The target was a bacterial acylphosphatase.

Target sequence: MNAGVKIVVTGVVTGVGFRWFVMRTAEKLGVTGKVRNRFNGSVEIEAEGKRNALEALVGEVRIGPRMASIRGVNVEWVPYEGKFKNFDVAF

Starting nanobody, numbered sequentially along the chain: QVQLQESGGGLVQAGGSLRLSCVASGRTDGLGYTVWFRQAPGKERKFVAAISDRGSFYAESVKGRFTISRDNAKNTVHLQMNSLKPEDTAVYYCHSDDFLRREEYWGKGTQVTVSS

Structure prediction before any mutation:
Amino acid sequence: MNAGVKIVVTGVVTGVGFRWFVMRTAEKLGVTGKVRNRFNGSVEIEAEGKRNALEALVGEVRIGPRMASIRGVNVEWVPYEGKFKNFDVAF
Amino acid sequence: QVQLQESGGGLVQAGGSLRLSCVASGRTDGLGYTVWFRQAPGKERKFVAAISDRGSFYAESVKGRFTISRDNAKNTVHLQMNSLKPEDTAVYYCHSDDFLRREEYWGKGTQVTVSS
């Protein structure tokens, strides 16, 4: 069953390859969406795909790349809307 | 501060090859990933390839045709682009994160034009 998820990651998570880690993970899991750095130093992820794949994405995001120091991961499940064609970086 | 400078762009016929370089200068001791993006006219900037000391990965559209590599001695990252197609036409940008200083840097871009 398709779902959507919004994830906000806080901590030392910008400038440590977090976006690239998410990009690679999303590609492997076959989910679509976008990842971006926020001005406040957080990383925001919006993704759509099969529920199990999105749950795996959330799990990987809680781990993060080795150089990250994660303080929090906020996860909001949302309805699937089919609004993404691929997974890419937003600016 | 870090400056990134791309070079190696140009005009090439479809099926041809180009090699892009991204030279980093300044205080480079904190750099982790180096990432290539590209931007076609009227389109959004898109991911192409990334490299770190942990390895490399690629956008699906370039897998098997492009190879990213790093020369640590010269603070240079290369993008070898083979079997070029007209849809590869874009300005190519080099990007790097500085994880010691929590900054990111962009080059000014180099134009790649692939004619059919």

All structures and binding outcomes here came from computational prediction, and none was measured in the lab.

The first variant, Y33F with D97W, was predicted to bind far less avidly than the parent sequence. In the parent, the binder's Tyr33 in CDR1 rested on the target's Gly17 and Trp20, while Asp97 in CDR3 formed a salt bridge with the target's Arg19 and a hydrogen bond to Trp20. The variant had no reliable pose. Replacing a small, well-paired acid with a bulky indole was a plausible cause, though the changes were not separated.

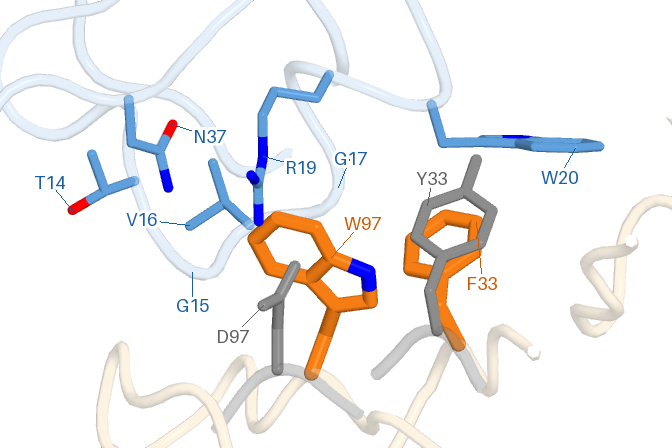
D97W and Y33F near the target's Gly17, Arg19 and Trp20, with old side chains in gray, new ones in orange and target residues in blue. Dashes in these pictures mark polar contacts in a single prediction; only those that persist from model to model count as bonds in the text.

The pair F57W and F99Y was computed to be unfavorable for binding. The binder's Phe57 in CDR2 had lain against the target's helical residues Trp20, Met23 and Arg24, and Phe99 in CDR3 against its loop residues Val16 and Met67. Both replacements stayed aromatic, yet the complex could not be modelled with confidence. The larger ring or the added hydroxyl may have fitted poorly.

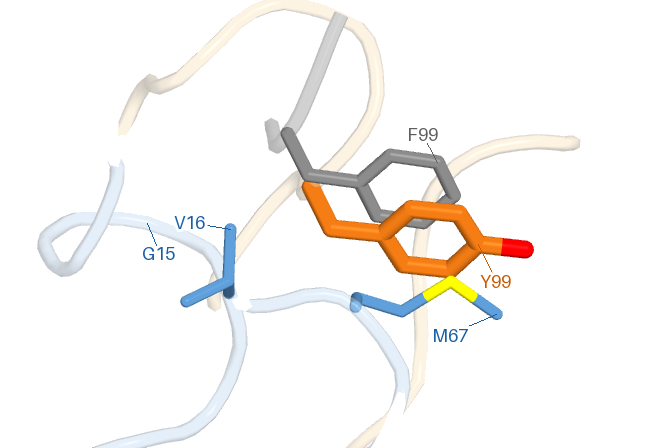
F99Y beside the target's Gly15, Val16 and Met67.

Predicted binding after R54G was stronger. The binder's Arg54 in CDR2 had pressed against the target's Arg66, placing two positive charges together. Glycine removed that pairing, and its backbone formed a hydrogen bond to the target's Arg24. Relief of charge repulsion was the likely benefit, and this variant became the parent sequence.

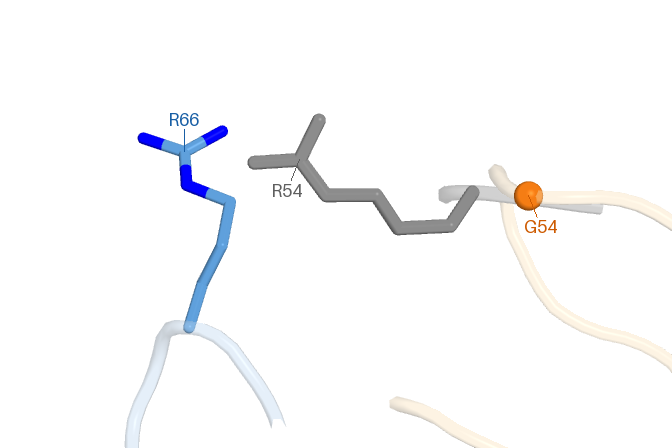
R54G with the target's Arg66.

With D97F and F99I in place, the binder was expected to hold the target far more loosely, and no dependable pose emerged. Phenylalanine could not reproduce the polar bonds from the binder's Asp97 to the target's Arg19 and Trp20. Isoleucine, meanwhile, removed the flat ring that had covered the target's Gly15, Val16 and Gly17. Either loss could have mattered.

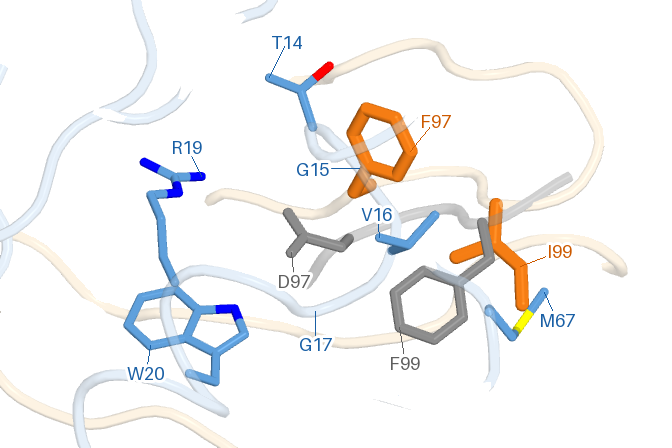
F99I and D97F near the target's Gly15, Val16, Gly17, Arg19 and Trp20.

Modelled binding with Y33M and F57S worsened sharply. Both changes took away binder rings that had touched the target's Trp20, and serine was probably too small and polar to cover Met23 and Arg24 as the binder's Phe57 had. Without a trustworthy pose, the new contacts could not be read.

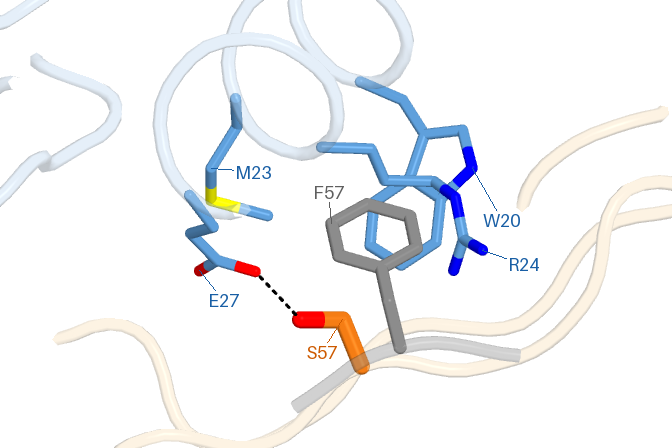
F57S beside the target's Trp20, Met23, Arg24 and Glu27.

The E104L variant was predicted to bind about as well as the parent sequence. The binder's Glu104 in CDR3 gave up a salt bridge with the target's Arg19, and leucine only grazed Gly15, Arg19 and Asn37. However, the binder's His95 gained a hydrogen bond to Arg19, and its Asp97 gained one to the backbone of the target's Gly17. These may have offset the loss. The change was not kept at this point.

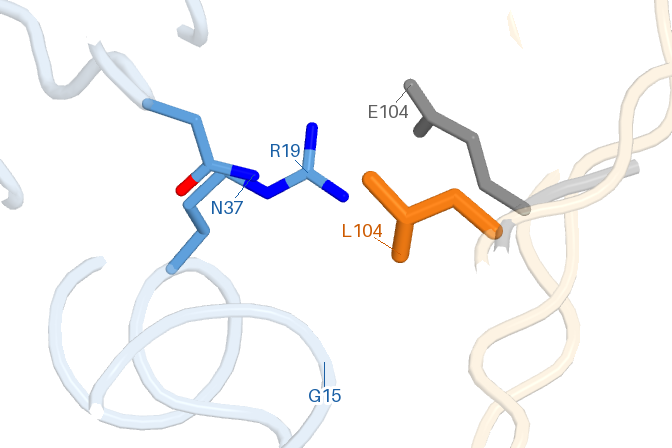
E104L near the target's Gly15, Arg19 and Asn37.

Y33F with F57L was strongly unfavorable for predicted binding and left the pose uncertain. The binder lost only a hydroxyl at position 33, next to the target's Gly17 and Trp20, and stayed hydrophobic at position 57. Leucine may have been a poor substitute for a flat ring against the target's helix, but Y33F could also have contributed.

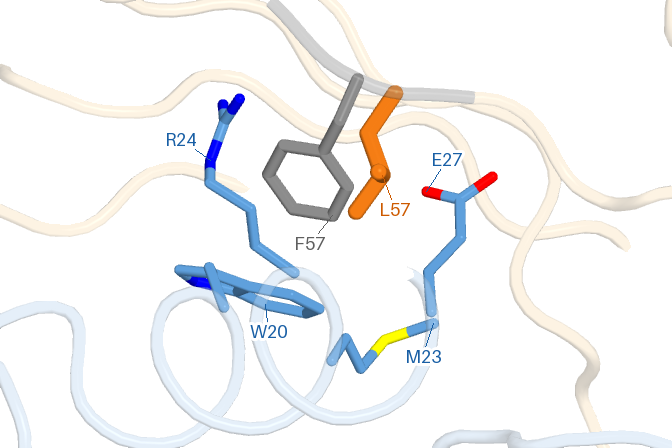
F57L beside the target's Trp20, Met23, Arg24 and Glu27.

Computed binding after V35L and R102G was much weaker, again without a credible pose. The binder's Val35 in CDR1 had sat against the target's Trp20, where a longer side chain might crowd the indole. Arg102 in CDR3 had only brushed the target's Val12, Thr14 and Gly15, though glycine there might have loosened the binder's loop.

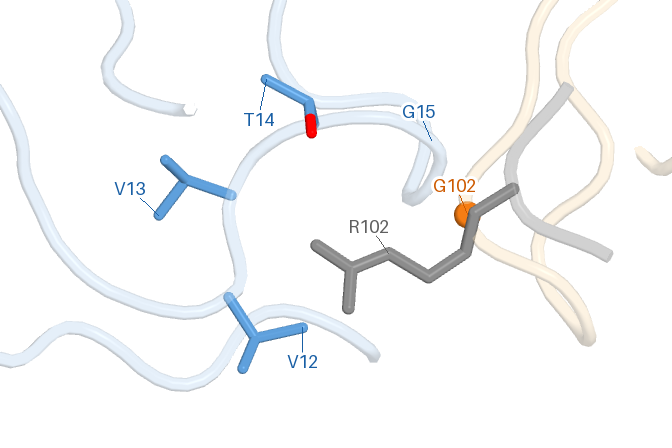
R102G near the target's Val12, Val13, Thr14 and Gly15.

Once Y33S was introduced alone, the binder was predicted to grip the target far more loosely. Serine removed the ring that had rested on the target's Gly17 and Trp20, and no convincing pose was found. In this parent sequence, the binder apparently depended on that packing.

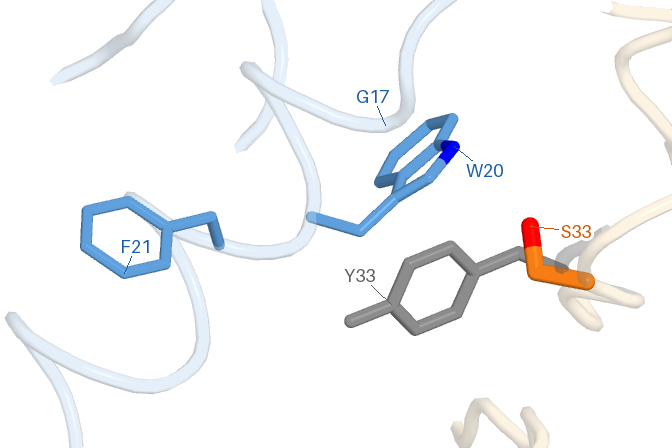
Y33S laid onto the earlier design's pose, near the target's Gly17, Trp20 and Phe21.

Predicted binding with G55D held steady. The binder's Gly55 in CDR2 had hardly reached the target's Arg24, whereas aspartate lay against it and formed a salt bridge. The backbone hydrogen bond from the binder's Gly54 to the same arginine disappeared, so one interaction may simply have replaced another. The parent sequence stayed as it was.

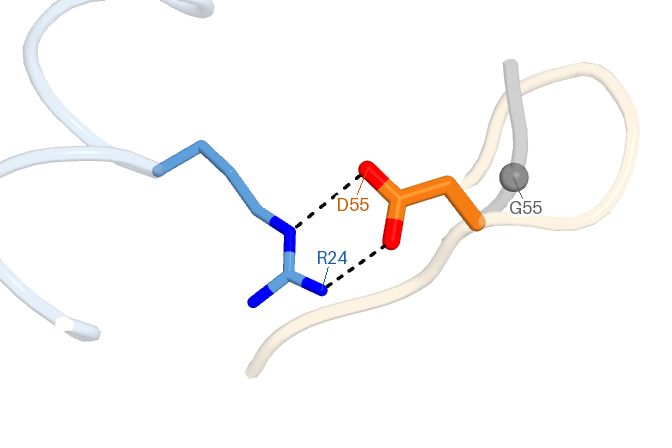
G55D with the target's Arg24.

The variant combining G55D and E104L was expected to bind more avidly than the parent sequence. The binder's Asp55 again paired with the target's Arg24, and Leu104 again made only glancing contact. The binder's His95 bonded to the target's Arg19, while Asp97 settled against Gly15 and bonded to the Gly17 backbone. Each change had been neutral alone, so perhaps the small adjustments in CDR2 and CDR3 paid off only together. Both were carried forward.

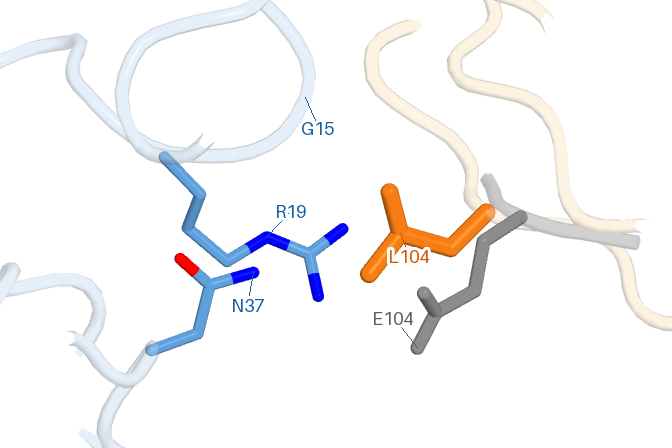
E104L with the target's Gly15, Arg19 and Asn37.

Y33S, made on this new parent sequence, was favorable for predicted binding. The binder's Ser33 formed a hydrogen bond to the target's Trp20, and its Ala50 and Ser52 now touched that indole as Phe37 and His95 drew away. The binder's Phe47 also reached the target's Val89. The same change had been very costly earlier, which suggested that Asp55 and Leu104 allowed the interface to resettle around a smaller residue. Ser33 was retained.

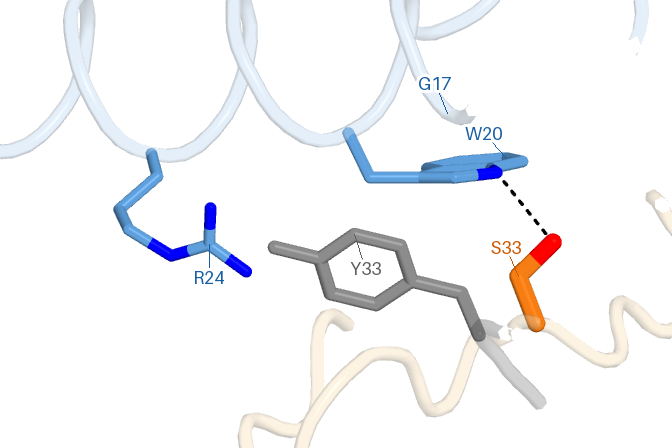
Y33S beside the target's Gly17, Trp20 and Arg24.

Modelled binding after S52D was far weaker. The binder's Ser52 in CDR2 had touched the target's Trp20 and made a backbone hydrogen bond to Arg24. Aspartate kept the Trp20 contact and formed a salt bridge with Arg24, but the binder's Asp97 lost its bond to the target's Gly17. The contacts did not readily explain so large a drop. Partly burying a charge beside the indole, close to the binder's Asp55, may have cost more than the salt bridge returned.

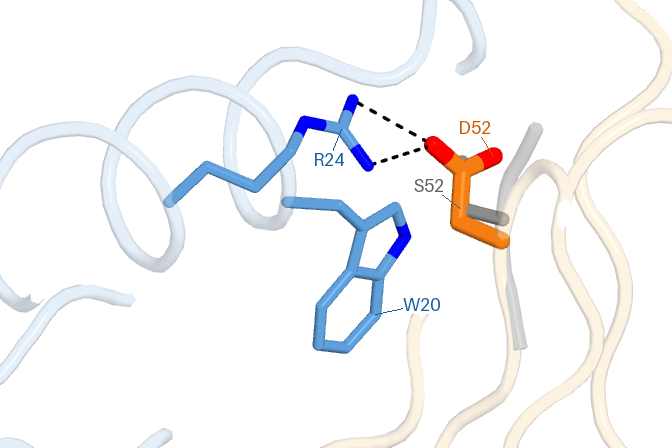
S52D with the target's Trp20 and Arg24.

With T34N and E103R installed, the binder was predicted to hold the target far more tightly. Binder position 34 in CDR1 made no steady contact before or after, and position 103 in CDR3 only skimmed the target's Gly15. The hydrogen bond to the target's Trp20 passed from the binder's Ser33 to Asp97, and the binder's Arg102 lost a bond to the backbone of the target's Met67. These shifts did not account for the gain, which may have come indirectly through loop shape. Both changes entered the parent sequence, with neither tested alone.

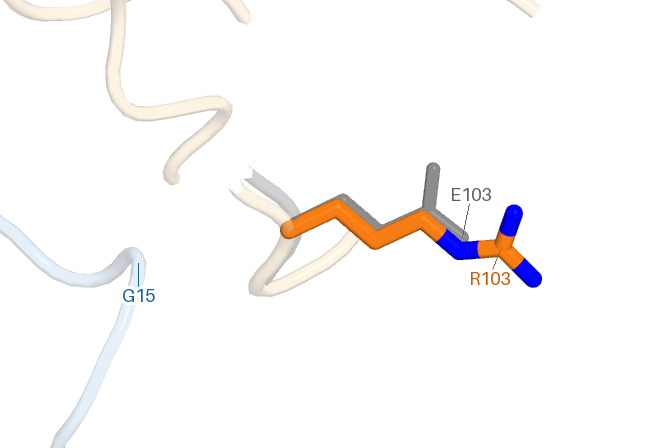
E103R near the target's Gly15.

Computed binding with F57I and F99R worsened greatly. The binder's Ile57 still touched the target's Met23 and Arg24 but no longer reached Glu27, while Arg99 kept Val16 and exchanged Gly17 for Met67. The binder's Ser52 also lost its hold on the target's Trp20 and Arg24. New framework contacts, including a salt bridge from the binder's Lys63 to the target's Glu27, apparently could not make up for losing both rings.

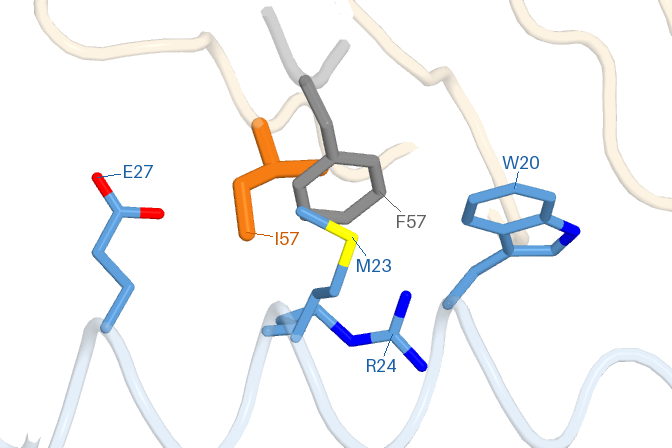
F57I beside the target's Trp20, Met23, Arg24 and Glu27.

The variant carrying S33K and R103V was predicted to bind much less avidly than the parent sequence, and its pose was unreliable. The binder's Ser33 had made only light contact with the target's Trp20, as had Arg103 with Gly15. A long, positive lysine may have been unwelcome near the target's Trp20 and Arg19, or valine may have undone an indirect benefit of Arg103.

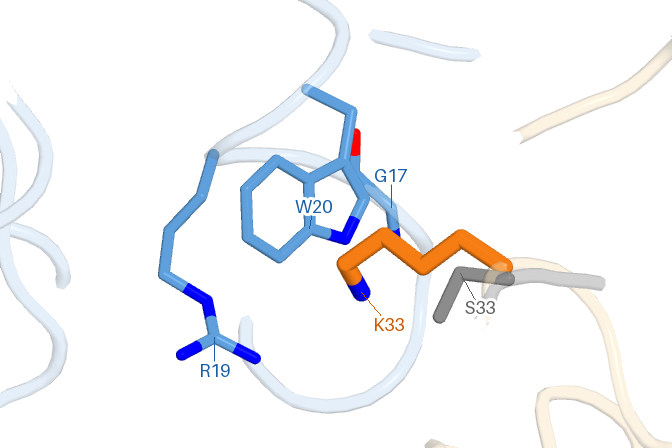
S33K laid onto the earlier design's pose, near the target's Gly17, Arg19 and Trp20.

The reversion D55G was computed to be unfavorable for binding. It removed the binder's salt bridge to the target's Arg24, and glycine made no lasting contact. The binder's Ser52 also let go of the target's Trp20 and Arg24, although Ser33 regained its bond to Trp20. Asp55 had added little by itself earlier, but here it seemed to help anchor CDR2.

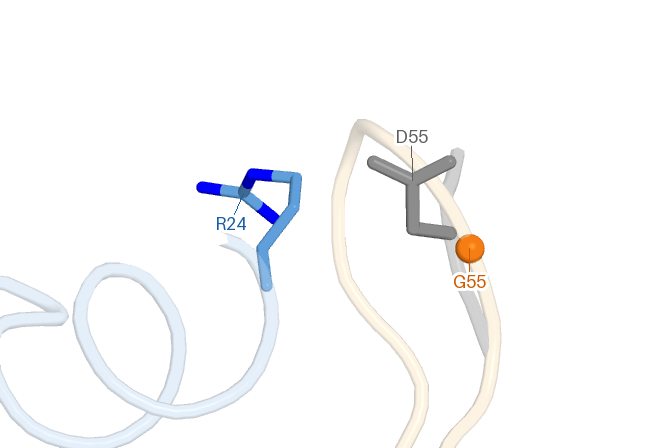
D55G with the target's Arg24.

Predicted binding after F57V was weaker. Valine touched the same target residues as phenylalanine, namely Met23, Arg24 and Glu27. Nearby, however, the binder's Asp55 lost its salt bridge to Arg24, and Ser52 lost its contacts with the target's Trp20 and Arg24. The larger ring probably both covered the helix and kept the rest of CDR2 in position.

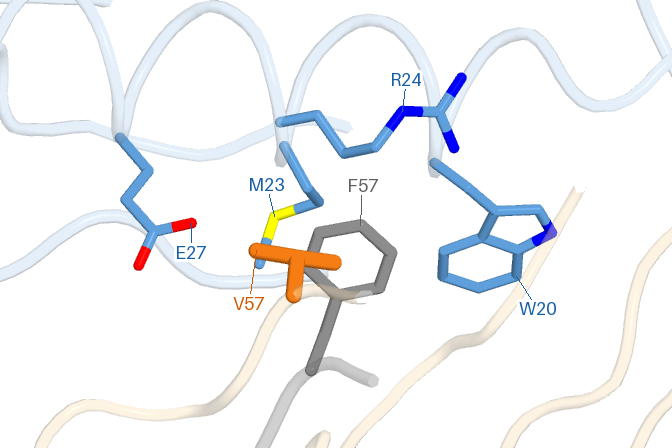
F57V against the target's Trp20, Met23, Arg24 and Glu27.

With F99R alone, the binder was expected to hold the target more loosely. Arginine remained against the target's Val16 but moved from Gly17 toward Met67, and the binder's Arg102 gained a hydrogen bond to the Met67 backbone. A flexible, charged side chain seemed to suit this largely nonpolar loop surface less well than a flat ring. The parent sequence was kept.

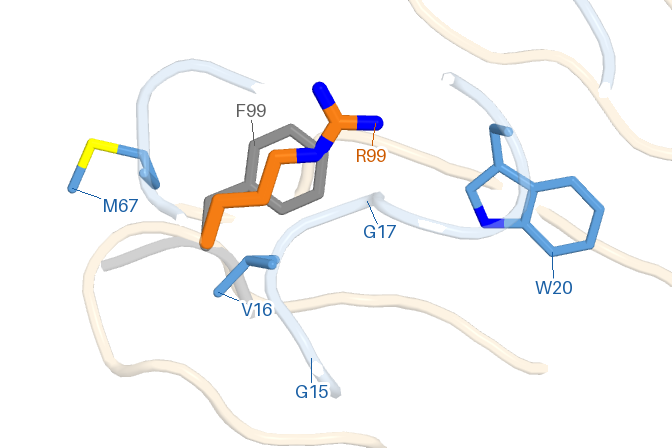
F99R near the target's Gly15, Val16, Gly17, Trp20 and Met67.

The best design overall carried Y33S, T34N, R54G, G55D, E103R and E104L. It was predicted to bind far better than the starting nanobody, with a confidently modelled interface.

Final sequence: QVQLQESGGGLVQAGGSLRLSCVASGRTDGLGSNVWFRQAPGKERKFVAAISDGDSFYAESVKGRFTISRDNAKNTVHLQMNSLKPEDTAVYYCHSDDFLRRRLYWGKGTQVTVSS

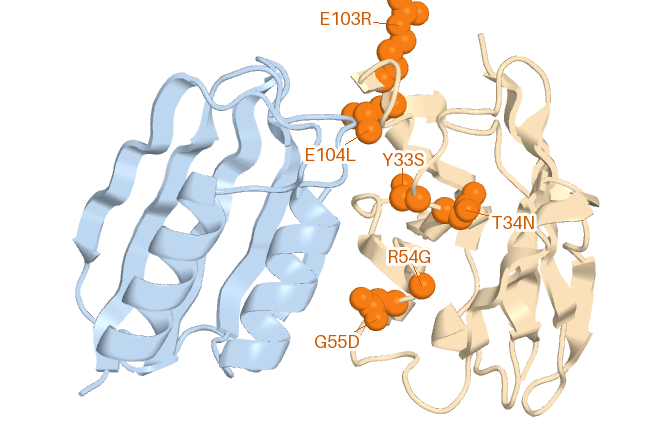
The final complex, with the target in pale blue, the binder in pale orange and side chains that differ from the start as orange spheres.

The predictions favored a binder that surrounded the target's Trp20 with compact residues at positions 35, 50 and 52, together with the ring of Phe47. They favored phenylalanine at binder position 57, against the target's Met23, Arg24 and Glu27, and at position 99, against Val16 and Gly17. The binder's framework residues Phe37, Arg45 and Trp106 enclosed the target's Phe91, though none was varied.

On the polar side, the models favored carefully placed acids facing the target's arginines. The binder's Asp97 paired with Arg19, supported by His95, and also bonded to the target's Gly17 and Trp20. Its Asp55 paired with Arg24, and its Arg102 lay on the target's Val12 and Val16 while bonding to Ser69. Ser33 and Leu104 were favored only alongside other changes, and Asn34 with Arg103 helped as a pair despite little direct contact.

The predictions argued against a positive charge at binder position 54 near the target's Arg66, an acid at position 52, and giving up either Phe57 or Phe99. Bulky hydrophobic residues at position 97, leucine at 35 and lysine at 33 also looked risky, although each was tried only with a second change.